The surface that this nanobody covered on the bacterial toxin RelG combined a stretch of helices with a neighbouring strand near the N-terminus. All structures and binding outcomes described here were computed by a predictive model rather than measured.

Target sequence: MPYELLIERHAEKDLKKLSSQLFSQIMAKIRALAMNPHPRGSRKISGSARDWRLRVGNYRILYEVDNRANTVTIMRVKHRKDVYRDL

Starting nanobody: QVQLVESGGGLVQAGGSLRLSCAASGYTGDFYAMGWFRQAPGKEREGVAAMYITIGKNLYADSVKGRFTISRDKGKNTVYLQMDSLKPEDTATYYCAAARKRSRGLEYDQWGQGTQVTVSS

The predicted pose of the binder on its target:
């Protein structure tokens, strides 16, 4: 059963800023998370029960997996150099 | 009951143009995304163009970039595909598809019956 995929407003704003090529690549990966939220290149964020990070080139997709609600929530899409600024 | 109806297909010579339309009925909200897919005989269905309405971005397959343009009527669930500089390789059945905001996995869960586009050399 695929997960319900949610995209938070901050992530929508992040996605809107991407070039068309990056948006296409990243959106394909985001949609695939609904089928498999733990693909190759994903990593659970240390100290979090539900937060994950997926590498896509120089970008990171930050997302939450809630197995009780059967949801994947896309929180942010950020360049690797920007990830530490919003922690 | 959501229904998508495509129109505008036909036979056209290489280099010509067609405009496809897709009208949605039975749904009063905005879709999260609407798009065009195509399937040629013996090939897998492939994405051609998509409009992510909530995000405000359009996407195109590399094979159609610069030749095809997706657009919609403001405030309506009608999308268009302007197809210019058509090639024989564009021959396919073209399908309109839509993803509702509540659809699981942002799946295209609404599909039209398809409209035939044939491009002769």
């Amino acid at each position: 059963m695929p997960y319900e995929l949610l995209i938070e407003r901050h992530a929508e704003k992040d996605l809107k800023k991407l070039s068309s090529q990056l948006f296409s690549q990243i959106m394909a990966k985001i949609r695939a998370l609904a089928m498999n939220p733990h693909p190759r290149g994903s990593r659970k964020i240390s100290g979090s029960a539900r937060d994950w990070r997926l590498r896509v080139g120089n970008y990171r997709i930050l997302y939450e997996v809630d197995n009780r609600a059967n949801t994947v929530t896309i929180m942010r899409v950020k360049h690797r150099k920007d990830v530490y600024r919003d922690l | 009951q959501v229904q998508l109806v495509e129109s505008g297909g036909g036979l056209v010579q290489a280099g010509g143009s067609l405009r496809l339309s897709c009208a949605a009925s039975g749904y009063t909200g905005d879709f999260y995304a609407m798009g065009w897919f195509r399937q040629a005989p013996g090939k897998e269905r492939e994405g051609v163009a998509a409009m992510y309405i909530t995000i405000g971005k359009n996407l195109y397959a590399d094979s159609v970039k610069g030749r095809f343009t997706i657009s919609r009527d403001k405030g309506k669930n009608t999308v268009y595909l302007q197809m210019d500089s058509l090639k024989p390789e564009d021959t396919a059945t073209y399908y309109c598809a839509a993803a509702r905001k509540r659809s699981r996995g942002l799946e295209y869960d609404q599909w039209g019956q398809g409209t035939q586009v044939t491009v002769s050399s």

Residues are numbered sequentially along each chain, not by an antibody scheme. At the start, binder Y52, I55, K57 and L59 in CDR2 surrounded target F23, while CDR3 lay against target P2, Y3 and L5. Each step introduced mutations into the incumbent, the best binder so far.

Carrying K57I and R104L, the binder in step 1 was predicted to be far weaker than the starting design. Binder K57 had rested against target K16 and F23 and hydrogen-bonded to the L18 backbone, while binder R104 had touched target P2. Isoleucine cannot donate a side-chain hydrogen bond, which may have mattered, but the variant could not be placed reliably and was dropped.

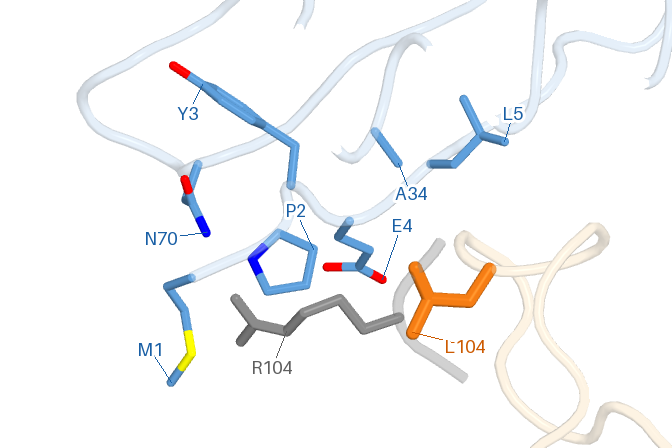
R104L near target P2, Y3 and E4, with the old side chain gray, the new one orange and target residues blue. Each close-up shows one of several predicted models, with close polar atoms joined by dashes; a bond that most other predictions lack is treated as absent in the text.

In step 2, the modelled interaction between the target and the L59N, Y108W variant suffered greatly. Binder L59 had covered target F23 and S24, whereas binder Y108 only grazed target R31. No dependable pose emerged, perhaps because polar asparagine made a poor neighbour for a phenyl ring. The starting design stayed.

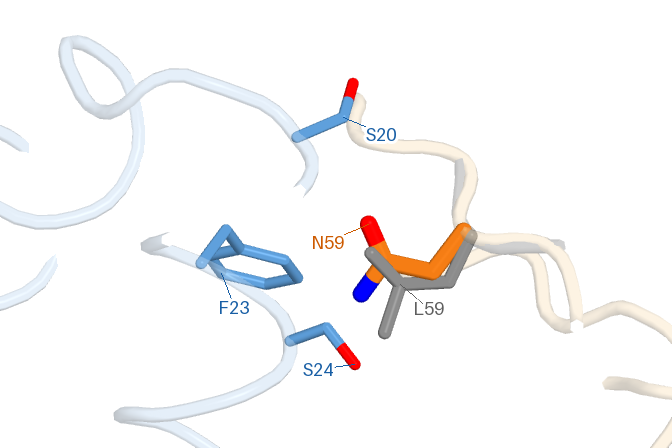
L59N beside target S20, F23 and S24.

All told, the Y32S, L59F, R104G, Y108R variant of step 3 was predicted to bind far more strongly. The pose shifted, and binder F59 lay against target M27, A28 and R31, a helical patch plausibly suited to a broad ring. Binder G104 traded arginine's contact with target P2 for a backbone hydrogen bond to L5. Binder R108 reached target Y3 and E4, while binder S32 made no lasting contact.

Elsewhere, binder T54 gained a hydrogen bond to target E12, and binder R102 paired backbones with target I7. No single mutation could take the credit, and all four passed into the new incumbent.

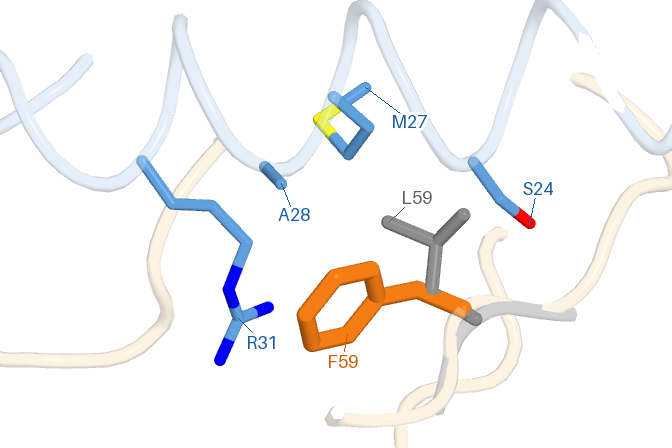
L59F beside target S24, M27, A28 and R31.

Once Y52S and T54K were introduced in step 4, the binder was expected to hold far more loosely. Binder Y52 had leaned on target F23 and M27 and hydrogen-bonded to R31, and binder T54 had bonded to target E12. Serine was probably too small to replace the ring, although the variant gave no trustworthy pose to inspect.

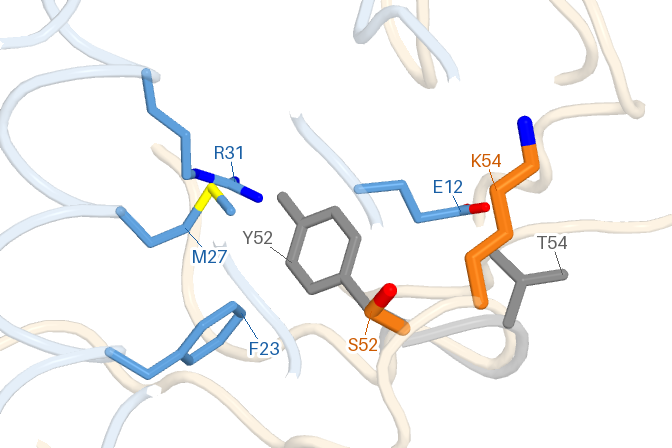
Y52S and T54K with target E12, F23, M27 and R31.

With Y52W and R102W in step 5, the binder was computed to be much weaker than the incumbent. Binder R102 had sat near the like charge of target R9 while bonding to the I7 backbone. Removing that charge might have brought relief, but two bulky indoles may not have fitted, and the binding geometry remained uncertain.

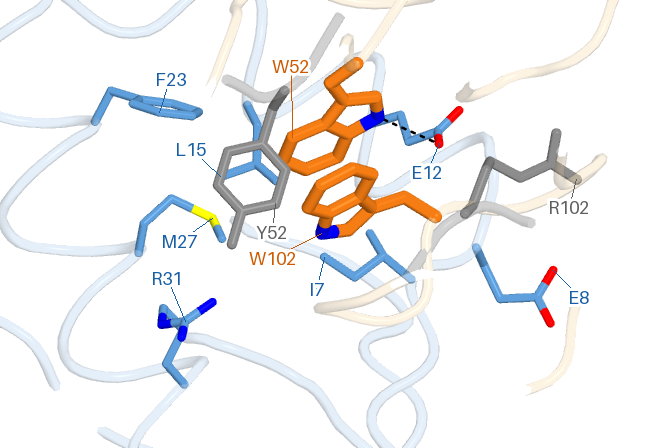
Y52W and R102W with target I7, E12, F23, M27 and R31.

In step 6, the predicted interaction with the D30N, F59L, S103G, G104R variant deteriorated sharply. Binder R104 met target I7 and formed a salt bridge with E12, binder G103 brushed the strand, and binder N30 stayed out of steady contact. However, binder L59 touched target F23, S24 and M27, giving up A28 and R31. The hydrogen bonds from binder Y52 to target R31 and from binder R102 to target I7 also vanished. A new salt bridge apparently could not offset these losses.

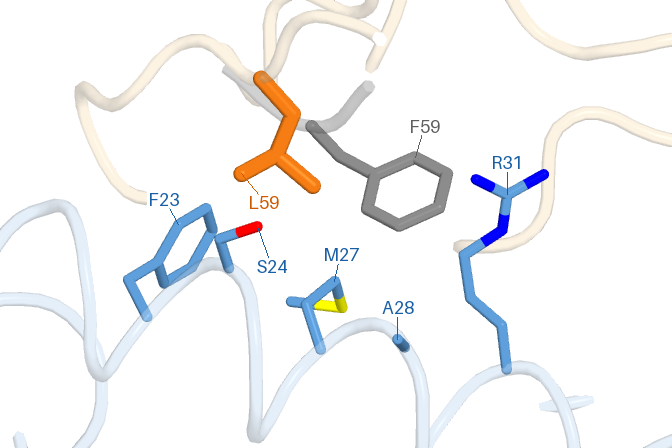
F59L among target F23, S24, M27, A28 and R31.

Overall, the Y52A, T54M variant of step 7 was predicted to bind far more weakly. Alanine removed the ring that had covered target F23 and M27, and methionine lacked threonine's hydroxyl for bonding to target E12. No reliable pose was found, and as in step 4 the two positions could not be judged separately.

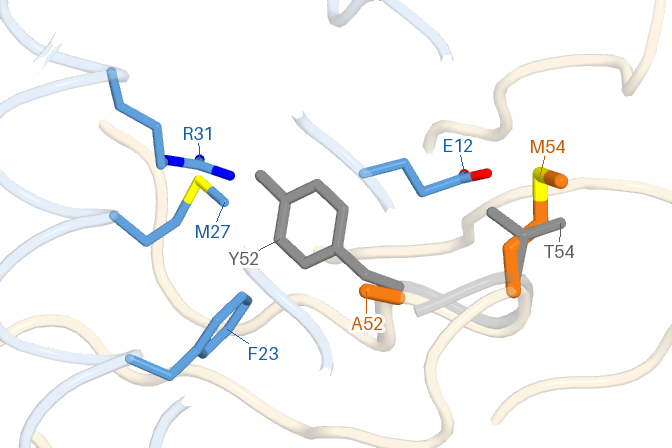
Y52A and T54M with target E12, F23, M27 and R31.

Once it took on Y52W and R102I in step 8, the binder was modelled as binding much more loosely, with no settled placement. The mutation shared with step 5 cast suspicion on tryptophan, which lacks the tyrosine hydroxyl suited to target R31. Both variants also lost binder R102, however, so the cause stayed open.

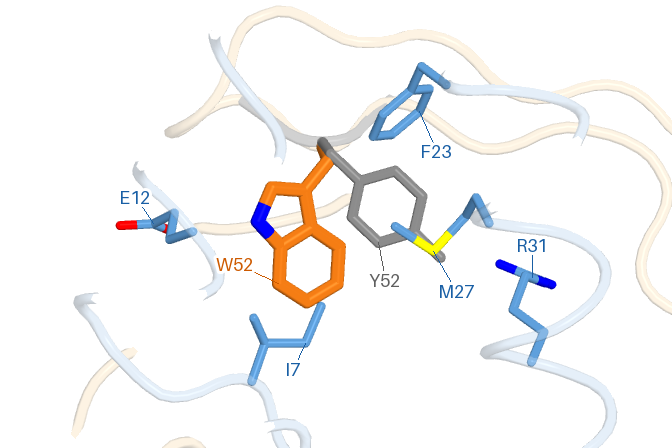
Y52W with target I7, E12, F23, M27 and R31.

Carrying S103G and G104R, the binder in step 9 was predicted to be stronger than the incumbent. Binder S103 had only skimmed target L5, but G103 now paired backbones with target I7, taking over from binder R102. Likewise, binder G105 took over the bond to target L5 from position 104. Binder R104 lay on target L6 and formed a salt bridge with E4, binder R102 gained one with target E12, and the backbone of binder Y60 bonded to target S24.

Glycine's flexibility may have let the loop change register and aim both arginines at acidic partners. This variant became the incumbent. The same pair had appeared in step 6, which implicated the other mutations there, more probably F59L than the noncontacting D30N.

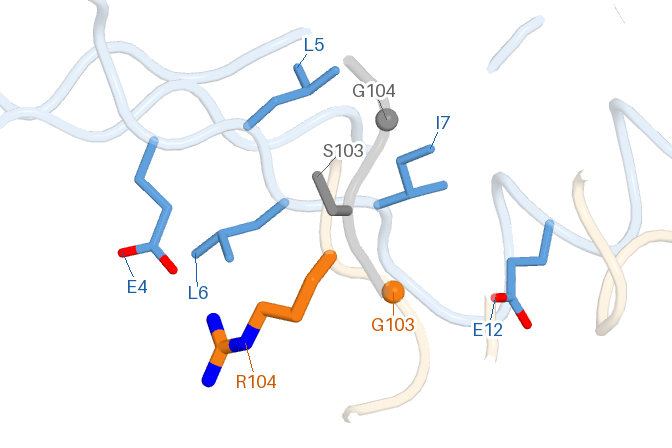
S103G and G104R along target E4, L5, L6, I7 and E12.

In step 10, the computed interaction with the S32F, F59L, E107G, R108Y variant suffered heavily. The pose moved, and although binder F32 found target I7 and M27, binder L59 slid to target S20 and F23. Binder G107 lost glutamate's salt bridge with target R31. Binder Y108 gave up arginine's contacts with target P2, Y3 and E4 and its hydrogen bond to the N70 backbone. The new nonpolar contacts seemingly did not repay the lost polar ones.

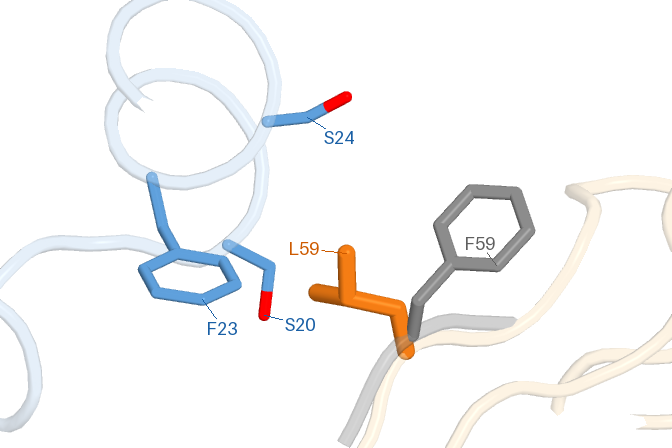
F59L beside target S20, F23 and S24.

All told, the Y52R, G105A, L106K, R108K variant of step 11 was expected to bind far more weakly. It could not be positioned with confidence, so explanations remained tentative. Arginine at binder position 52 would have brought positive charge near target R31, and alanine at binder position 105 might have hindered backbone pairing with target L5.

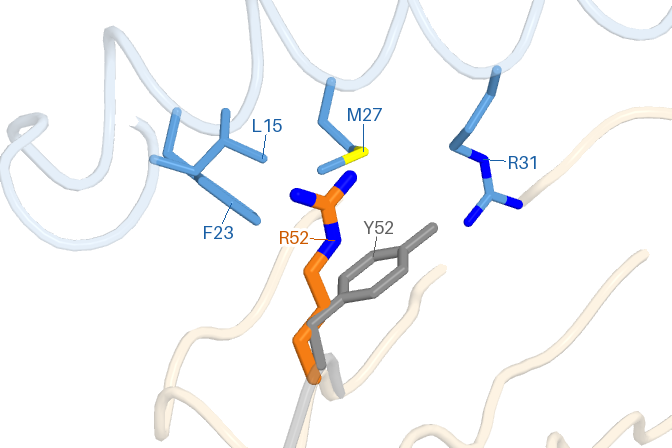
Y52R with target L15, F23, M27 and R31.

Once K57R and R102L were in place in step 12, predicted binding was far looser. Binder R57 hydrogen-bonded to the backbones of target K16, L18 and S19, and binder R108 gained a salt bridge with target E4. Yet binder L102, though paired with the target I7 backbone, could not keep the salt bridge to E12. Binder Y52 also left target F23, and binder N58 and F59 left target S24. Added hydrogen bonds did not guarantee a better interface.

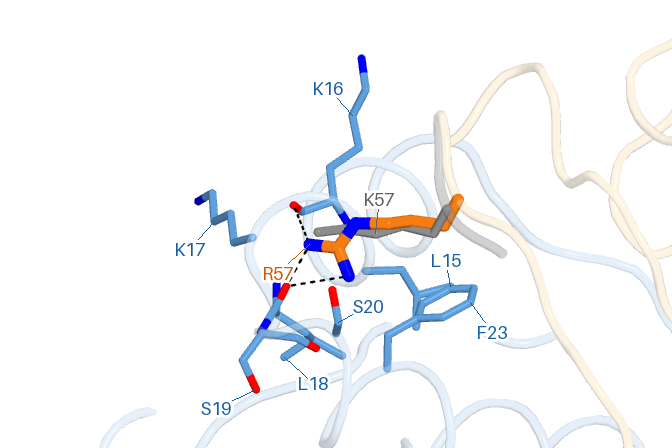
K57R beside target K16, L18, S19 and F23.

Bearing F59Y and L106V, the binder in step 13 was predicted to be weaker than the incumbent. In a shifted pose, binder Y59 kept target M27, A28 and R31 but lost S24, and binder V106 only brushed target E4 and L6. The backbone bonds from binder N58 and Y60 to target S24 disappeared, as did that from binder G103 to target I7. Two modest substitutions thus appeared to unsettle both loops.

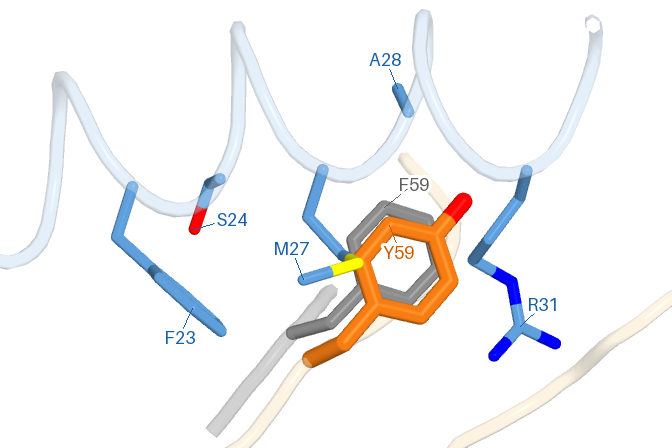
F59Y among target F23, S24, M27, A28 and R31.

In step 14, the modelled interaction with the T54R, F59Y, R102Q, E107L variant worsened greatly. Binder R102 and E107 had formed salt bridges with target E12 and R31, respectively, which neutral replacements could not retain. That was a plausible cost, but with four mutations and no credible pose, it could not be singled out.

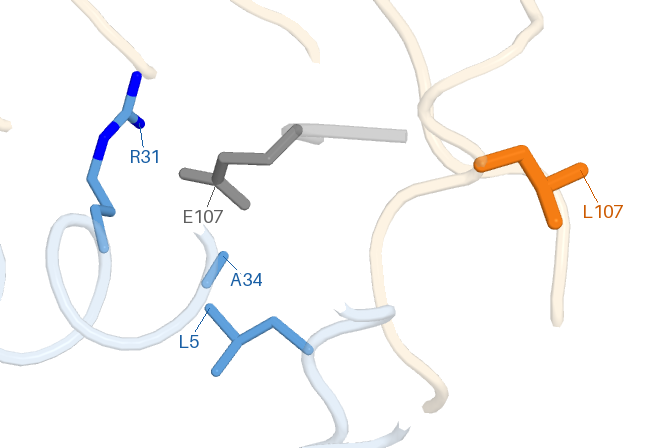
E107L near target L5, R31 and A34.

Taken together, K57L, N58D, R102L and G103R in step 15 were predicted to weaken binding severely, and the pose was unresolved. The leucines could supply neither binder K57's hydrogen bond to target L18 nor binder R102's salt bridge with target E12. Replacing binder G103 may also have strained the loop beside target I7.

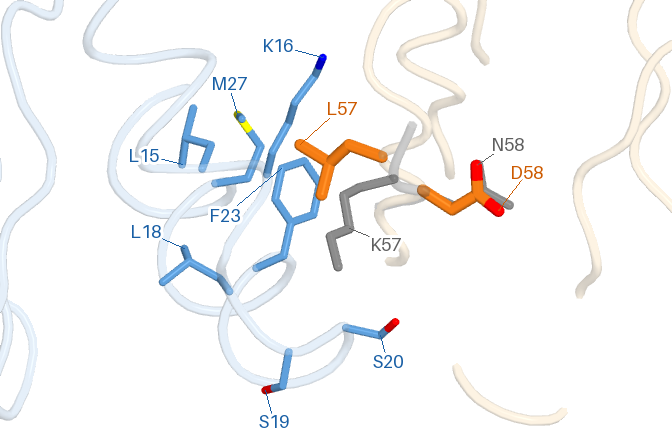
K57L and N58D with target K16, L18, S20 and F23.

Once given F59Y and R108N in step 16, the binder was expected to bind far more loosely. Binder Y59 kept target S24, M27 and A28 but lost R31, which binder F37 now touched. Binder N108 met target E4 and bonded to the L5 backbone, but seemed too short to reach P2, Y3 and N70. Binder R104 also came off target L6.

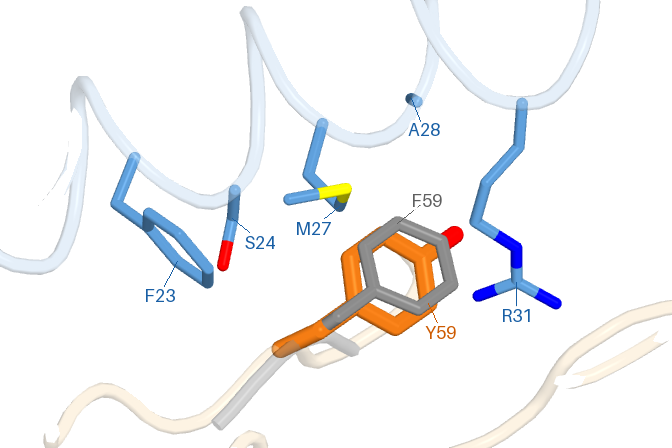
F59Y with target F23, S24, M27, A28 and R31.

Carrying F59H and E107D, the binder in step 17 was computed to be far weaker than the incumbent. Both original side chains had contacted target R31. Histidine is more polar than phenylalanine and aspartate shorter than glutamate, so either might have disturbed that patch, but no firm pose was available to tell.

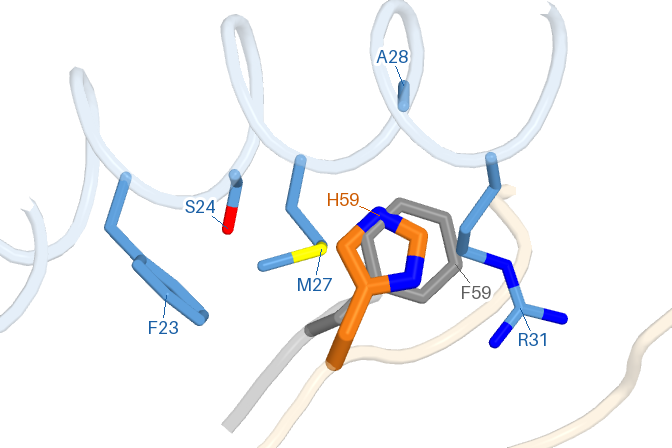
F59H among target F23, S24, M27, A28 and R31.

The best design overall was that of step 9, predicted to bind far better than the start. It carried Y32S, L59F, S103G and Y108R, with binder position 104 restored to arginine.

Final nanobody: QVQLVESGGGLVQAGGSLRLSCAASGYTGDFSAMGWFRQAPGKEREGVAAMYITIGKNFYADSVKGRFTISRDKGKNTVYLQMDSLKPEDTATYYCAAARKRGRGLERDQWGQGTQVTVSS

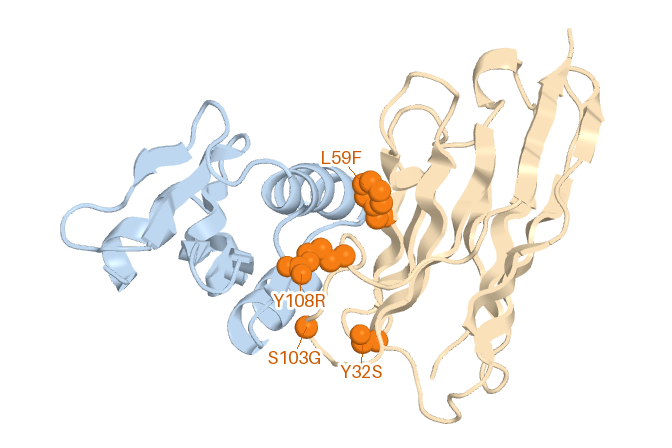
The final complex, with the target pale blue, the binder pale orange and side chains that differ from the start as orange spheres.

On the target's helices, the predictions favored nonpolar packing edged with hydrogen bonds. Binder Y52, I55 and K57 enclosed target F23, with the tyrosine also bonding to target R31 and the lysine to the target L18 backbone. Phenylalanine at binder position 59 covered target M27 and A28, while its neighbours' backbones held target S24.

Along the strand, they favored glycines at binder positions 103 and 105, paired with target I7 and L5, among long charged side chains: binder R102 for target E12, binder R104 for target E4, binder E107 for target R31, and binder R108 for the target's N-terminal residues. They disfavored variants that replaced binder Y52 or K57, put leucine, tyrosine or histidine in place of binder F59, or neutralized or shortened those CDR3 charges. Because mutations always came in groups, each of these preferences remained an inference.